# Substitutions in a minibinder against archaeal 60S ribosomal protein L22

Target, archaeal 60S ribosomal protein L22: MSENDTKELTIEVKDLSIEKEQHVDDLLRFLEEQLPQIEISRSGNEIGVVMPQQMSIRAIKLRIKKFLHRKNLTDKFRPISYKTANNQGYMIKEKRTLELTYY

Starting design, an 85-residue minibinder: SLPAERQAVFDVLADLKARAFRVDRPAYEPVRALVREALHLGKGSEDEQRRRVAELTRQAAEYERIIERAEREYRRRTGRPPEPQ

Backbone model:
């Protein structure tokens, strides 16, 4: 690496914690285990991630999808990407019956 | 080269962090802190970077011995290698 710059993203987990608080703790453990290259922490309903600049943020999305599948939660939740001028990340949002017809 | 040396020590520390997570929770937090330091190795002067790489390499070697000992104990106690779930 010619430069050890980092980037940050946020995983919003409010819907997941309402389903079961333990799911958020399990997700943190899962991400820490699967991605030793990242620094991760929780503040309320947000998980903050610091990662190498060269690492794709899609690696985070793929691990969230794997977690949801492993916990049999894909019927209820999906990760949604977002990006603003000052922030980027994912929200783990509850699916709704009407939203399921638009996938 | 210095970029390659920074990458090498980062890769070693990230590997040690994953291994500590599985078998030696007391070592996990210190190694996690070292990975965090390694994320920022590209900052500062070249001399500062070389100094920090050298120190992190020394600490990685120390934690590697600690974690290898813990891995042998885990295998002896459980009859299984430490694997992520």
């Amino acid at each position: 690496m010619s430069e050890n710059d980092t980037k940050e993203l946020t995983i919003e987990v409010k819907d997941l914690s309402i389903e079961k608080e333990q799911h958020v703790d399990d997700l943190l453990r899962f991400l820490e285990e699967q991605l030793p290259q990242i620094e991760i922490s929780r503040s309320g309903n947000e998980i903050g991630v610091v990662m190498p600049q060269q690492m794709s943020i899609r690696a985070i999305k793929l691990r969230i999808k794997k977690f949801l599948h492993r916990k049999n939660l894909t019927d209820k939740f999906r990760p949604i990407s977002y990006k603003t001028a000052n922030n980027q990340g994912y929200m783990i949002k509850e699916k709704r019956t009407l939203e399921l017809t638009y996938y | 080269s210095l970029p390659a040396e920074r990458q090498a020590v980062f890769d070693v520390l990230a590997d040690l962090k994953a291994r500590a997570f599985r078998v030696d929770r007391p070592a996990y937090e210190p190694v996690r802190a070292l990975v965090r330091e390694a994320l920022h190795l590209g900052k500062g002067s070249e001399d500062e970077q070389r100094r920090r790489v050298a120190e992190l390499t020394r600490q990685a070697a120390e934690y590697e011995r600690i974690i290898e000992r813990a891995e042998r104990e885990y295998r002896r106690r459980t009859g299984r290698p430490p694997e992520p779930q």

The site on the target spans helical residues E32 and E33, the loop from P36 to I38, strand residues including T6, E39, I40, V50 and P52, and the N-terminal segment. It mixes acidic side chains with nonpolar surface and accessible backbone.

In the starting design, helix 1 of the binder lies across the target's loop: F10 rests on Q37 and P52, while A14, K17 and A18 meet P36. Helix 2 faces the strands, and the binder's C-terminal tail reaches target E33 and R70. All structures and changes in binding described here are computed, and none has been measured. Each variant is built on the running best, initially the starting design, and compared with it.

## 1. Q7L/G42N

Against the target, the Q7L/G42N form is predicted to perform worse than the running best. In helix 1, binder Q7 packs against target M1, whereas leucine only grazes M1 and Q54. In a binder loop, N42 settles against target D5, where glycine merely brushed N4. Binder R6 gains a salt bridge to D5 and binder L39 reaches target E39, but the tail loses contacts with target E33 and R70. Neither substitution can be singled out, and both are dropped.

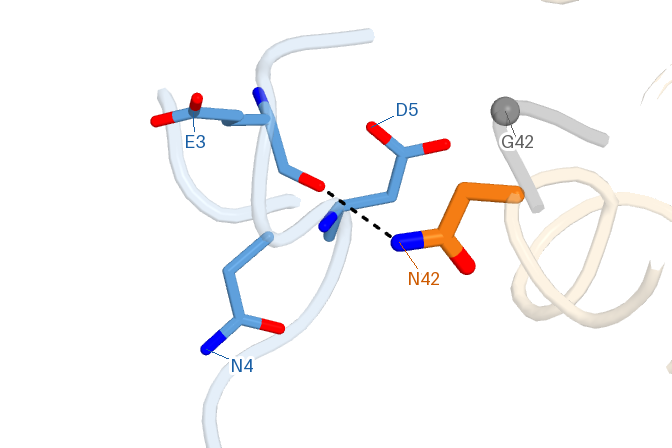
G42N beside target E3, N4 and D5, with the old side chain in gray, the new one in orange and target residues in blue. These views use one predicted model apiece and draw its polar contacts as dashes; some don't hold up in repeat predictions, and the text doesn't count them.

## 2. R36V

With R36V, predicted binding goes up. Binder R36, in helix 2, packs against target E39 and forms a salt bridge with it; valine keeps only the packing. Binder H40 now hydrogen-bonds to E39, binder Q7 hydrogen-bonds to target Q54, and binder R32 leans on target E32. The smaller side chain may let its neighbours settle against the target. The same tail contacts disappear as in variant 1, suggesting that they are dispensable. R36V enters the running best.

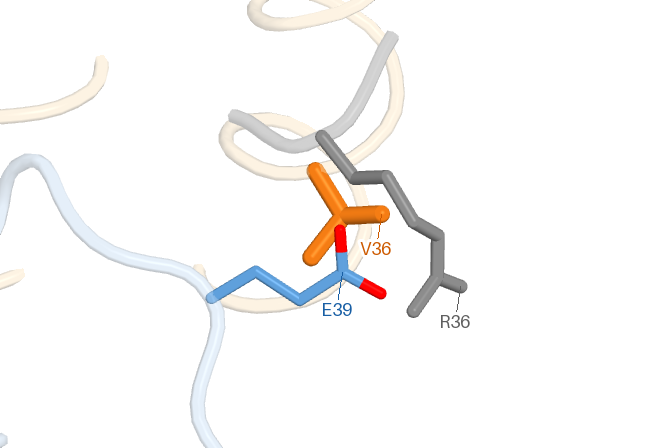
R36V beside target E39.

## 3. K17R/A18V

With K17R/A18V, the binder is expected to bind much less tightly. In the running best, both helix 1 residues pack against target P36, and K17 also hydrogen-bonds to its backbone. The variant has no reliable bound arrangement, so its contacts are unknown. Either larger side chain could crowd the proline, and the pair is discarded.

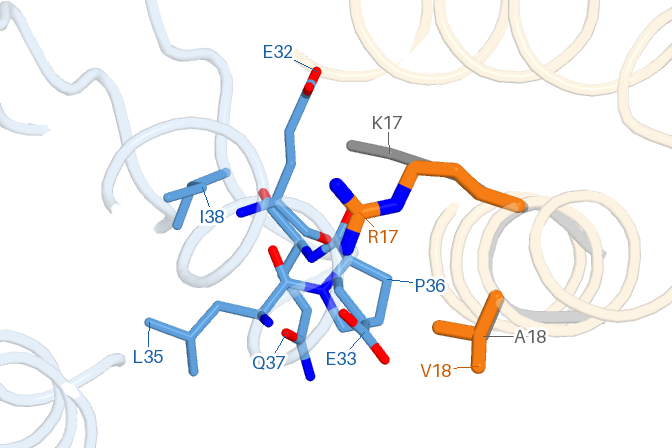
K17R/A18V laid onto the earlier design's pose, with target E32, E33 and L35 to I38.

## 4. F21R/H40S

The F21R/H40S form is predicted to perform far worse than the running best. Binder F21, in helix 1, lies against target E33, and binder H40, in helix 2, hydrogen-bonds to target E39. Arginine removes the aromatic surface, and serine may be too short to reach E39. The variant cannot be placed confidently on the target and is not kept.

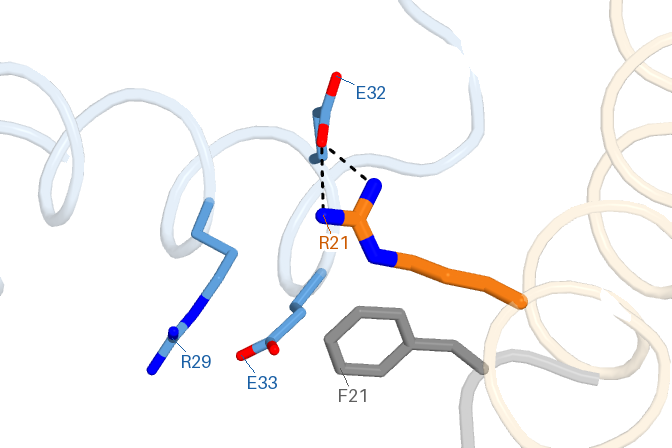
F21R near target R29, E32 and E33.

## 5. S45P/E83P

For S45P/E83P, computed binding rises. Both positions lie in binder loops and make no lasting contact with the target before or after, so the contacts do not explain the gain. Proline restricts the backbone and may steady the binder's shape. Both substitutions are carried forward, their separate contributions unknown.

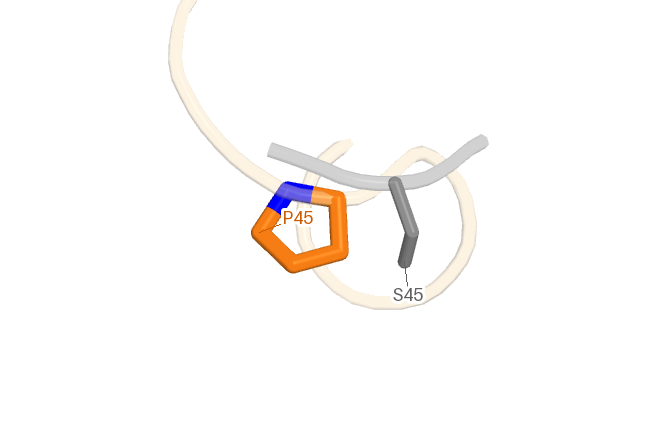
S45P, with no target residue close enough to be drawn.

## 6. P3K/V35I

With P3K/V35I, the binder is expected to bind far less tightly, and no dependable complex emerges. Binder P3, at the start of helix 1, has no persistent target contact, and binder V35, in helix 2, just grazes target P36. Losing proline might loosen the start of the helix, or isoleucine might crowd its surroundings. The running best is unchanged.

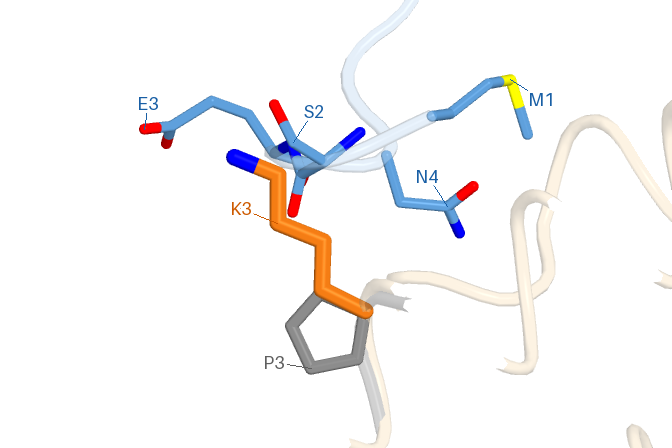
P3K laid onto the earlier design's pose, near target M1 to N4.

## 7. L41I

Against the target, the L41I form is predicted to fare much worse than the running best, and its placement is uncertain. Binder L41, in the loop after helix 2, makes no sustained target contact, so no lost interaction accounts for this. Moving the side-chain branch next to the backbone may disturb the loop. Leucine is retained.

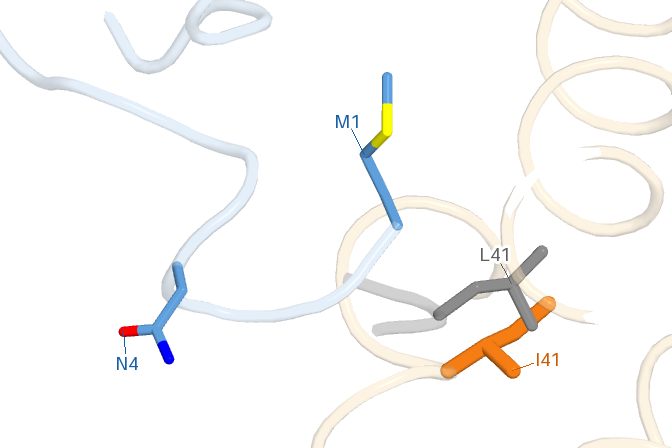
L41I near target M1 and N4.

## 8. K17F/R32N

Predicted binding falls sharply with K17F/R32N. In the running best, binder K17 and R32 both form salt bridges with target E32, one from each helix, and K17 still holds the backbone of target P36. Phenylalanine and asparagine remove both charges, and the ring cannot replace lysine's hydrogen bond. This plausibly explains why no trustworthy complex is obtained. Both substitutions are dropped.

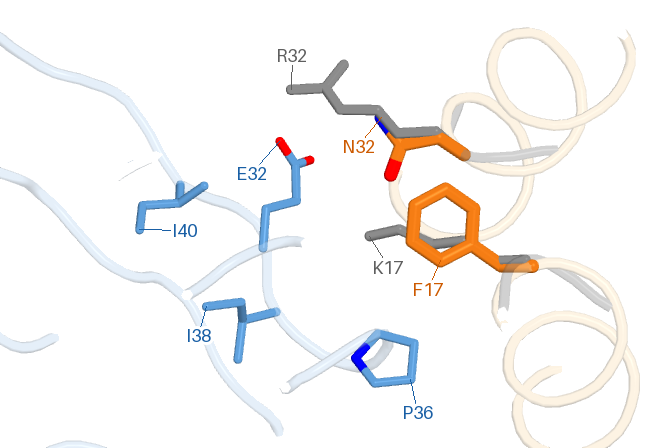
K17F/R32N laid onto the earlier design's pose, with target E32, P36, I38 and I40.

## 9. F21W/V35E

With F21W/V35E, much weaker binding is expected, with no well-defined position on the target. Tryptophan enlarges the binder ring that rests on target E33. Glutamate puts a negative charge where binder V35 skims target P36, close to an already acidic surface. Either change could be responsible, and neither is kept.

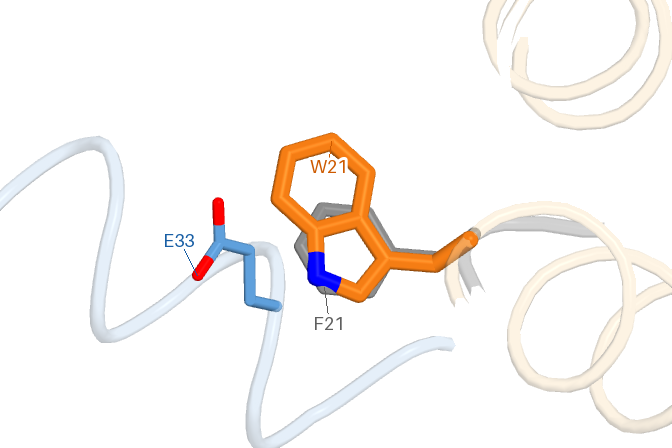
F21W laid onto the earlier design's pose, beside target E33.

## 10. K17R/L39D

The K17R/L39D form is predicted to perform far below the running best, and its binding geometry is unresolved. Binder L39, in helix 2, packs against target T6 and P52, a surface that should suit a short, charged aspartate poorly. Arginine keeps the charge of binder K17 but may not reproduce its fit against target E32 and P36. The pair is discarded.

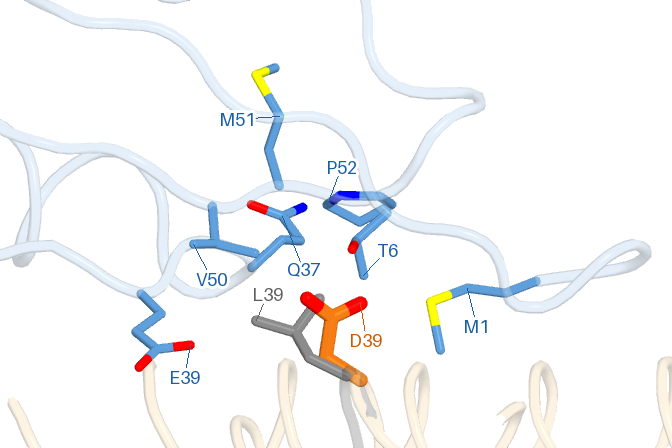
L39D laid onto the earlier design's pose, with target M1, T6, Q37, E39 and V50 to P52.

## 11. F21R

With F21R alone, computed binding drops steeply and no credible complex remains. This substitution could therefore account for variant 4 without H40S. Arginine might seem a natural partner for target E33, but the phenylalanine that packs there is preferred, perhaps for its size and flat shape. Binder F21 stays.

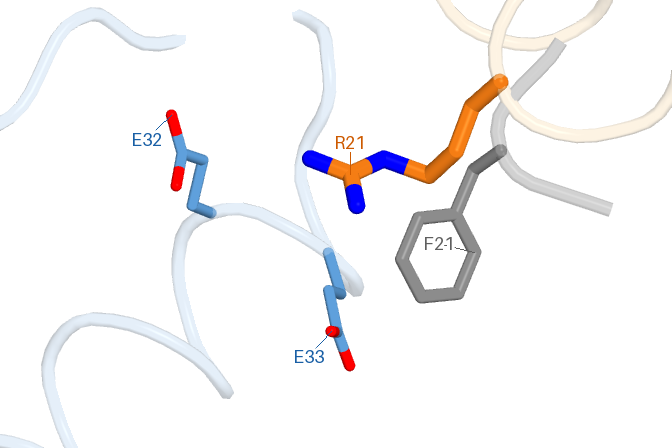
F21R near target E32 and E33.

## 12. P3S/R6I

With P3S/R6I, the binder is expected to bind much less tightly and cannot be positioned reliably. In helix 1 of the running best, P3 has no stable target contact and R6 only brushes target M1 and S2, which explains little. Isoleucine removes a positive charge near the target's acidic N-terminal segment, and the proline is lost as in variant 6. Neither substitution is kept.

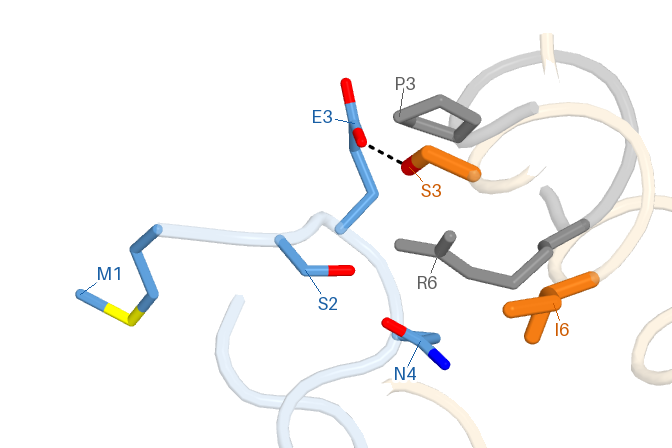
R6I/P3S near target M1 to N4.

## 13. E5M/H40R

Against the target, the E5M/H40R form is predicted to do far worse than the running best, with no convincing bound arrangement. Binder E5, in helix 1, makes no regular target contact, while binder H40 hydrogen-bonds to target E39. Arginine complements that charge but may not fit where histidine does. As in variant 4, position 40 is not tested alone. Both changes are dropped.

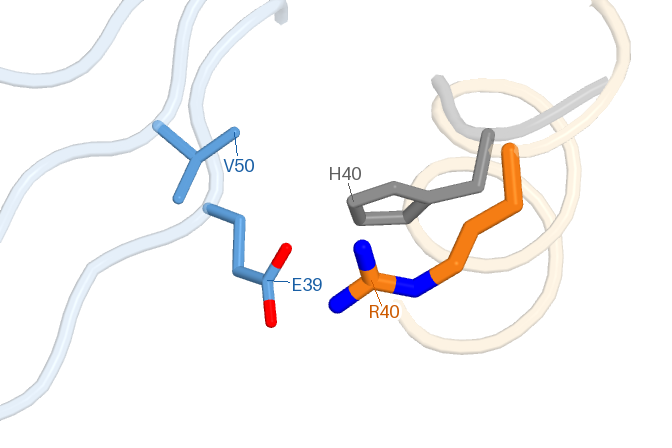
H40R laid onto the earlier design's pose, with target E39 and V50.

## 14. A14V/A18V

Predicted binding goes up with A14V/A18V. Binder A14 barely reaches target P36 and Q37, whereas V14 packs against both. One helical turn along, V18 keeps alanine's contact with P36. The added nonpolar bulk probably fits this loop more closely, although binder K17 loses its salt bridge to target E32. Both substitutions join the running best. That V18 is accommodated here points to K17R as the likelier cause of the loss in variant 3.

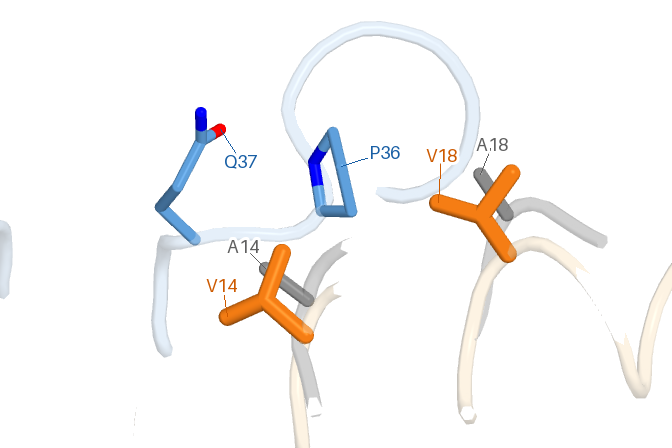
A14V/A18V beside target P36 and Q37.

## 15. D47A/V53I

With D47A/V53I, the binder is expected to bind about as tightly as before. Both positions lie in binder helix 3, and neither engages the target with its old or new side chain, consistent with the lack of effect. The running best stands.

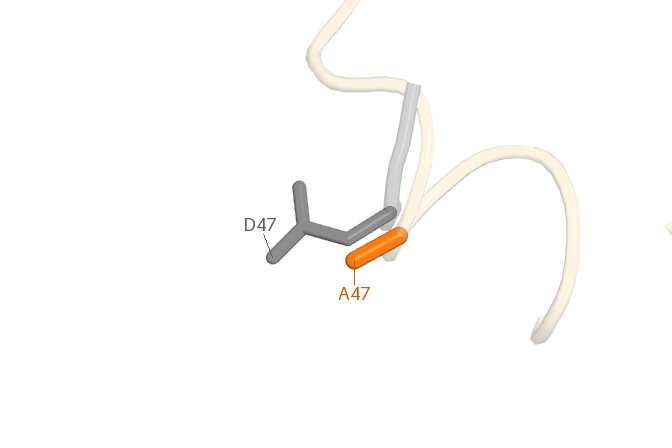
D47A, with no target residue close enough to be drawn.

## 16. K43S/G44Y

The K43S/G44Y form is predicted to perform on a par with the running best. In the binder loop after helix 2, serine gives up the faint contact of K43 with target T6, and tyrosine, like G44, finds no steady partner. These side chains appear to contribute little, and the substitutions are not adopted.

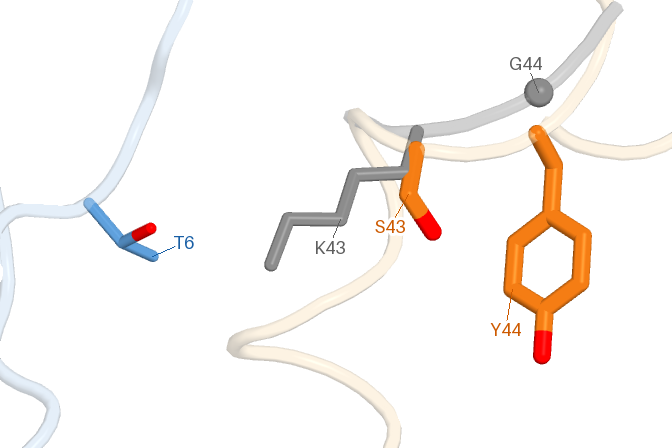
K43S/G44Y near target T6.

## 17. E46P

With E46P, computed binding stays essentially put. Position 46, at the start of binder helix 3, is clear of the target in both forms. Binder K17 regains its salt bridge to target E32 without evident benefit, suggesting that this bridge is not decisive. E46P is not carried forward.

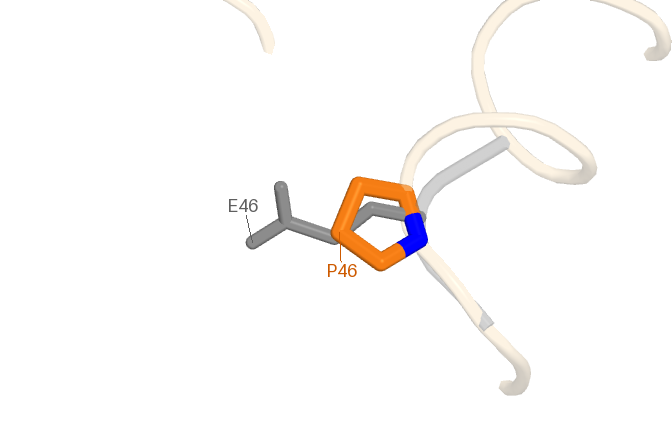
E46P, with no target residue close enough to be drawn.

## 18. L39R

With L39R, the binder is expected to bind far less tightly, and the modelled complex becomes unreliable. Binder L39 sits against target T6, V50 and P52, a largely nonpolar patch. Arginine brings length and charge to it, and nearby target E39 evidently does not compensate. Together with variant 10, this suggests that the patch tolerates neither sign of charge. Leucine is retained.

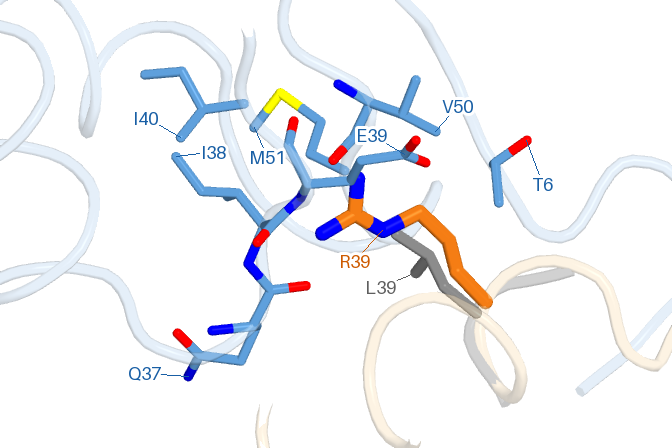
L39R laid onto the earlier design's pose, with target T6, Q37 to I40, V50 and M51.

## 19. K17E

Against the target, the K17E form is predicted to perform far worse than the running best, and it finds no secure placement. Binder K17 packs against target P36 and hydrogen-bonds to its backbone. Glutamate cannot donate that bond and may be repelled by target E32. The arginine and phenylalanine variants also fare badly, albeit with second substitutions, so lysine's shape may matter along with its charge. K17 stays.

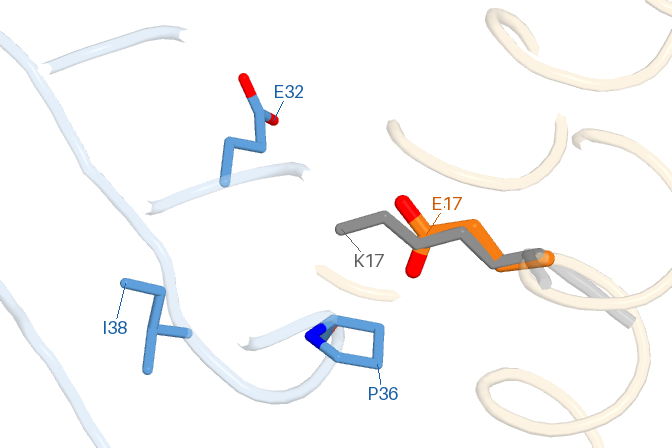
K17E laid onto the earlier design's pose, with target E32, P36 and I38.

## The final design and what the target favors

The best design is variant 14, which carries A14V/A18V/R36V/S45P/E83P. It is predicted to bind far better than the starting design, and its interface is modelled with confidence.

Final design: SLPAERQAVFDVLVDLKVRAFRVDRPAYEPVRALVVEALHLGKGPEDEQRRRVAELTRQAAEYERIIERAEREYRRRTGRPPPPQ

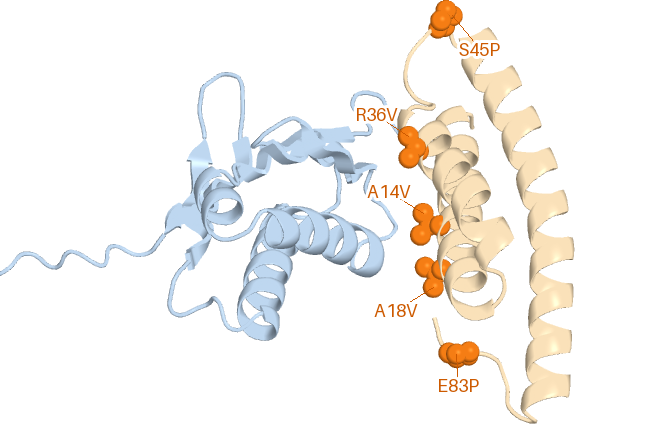
The final complex, with the target in pale blue, the binder in pale orange and side chains that differ from the start as orange spheres.

The predictions favor close nonpolar packing over the target's P36 loop and neighbouring strands. Binder V14 and V18 cover P36, F10 lies on Q37 and P52, and L39 covers T6, V50 and P52. At binder position 36, compact valine is preferred to arginine, despite the salt bridge that arginine offers target E39.

Polar contacts surround this packing. Lysine is favored at binder position 17, where it hydrogen-bonds to the backbone of target P36. Binder R6, R32 and H40 pair with target D5, E32 and E39 respectively, although none is substituted alone and F10 is untested. Away from the interface, the proline pair at binder positions 45 and 83 is favored.

The predictions argue against charge at binder position 39, against replacing K17, and against adding arginine simply because a target glutamate is near. They also favor keeping binder F21 and L41, even though neither is among the final design's main contacts.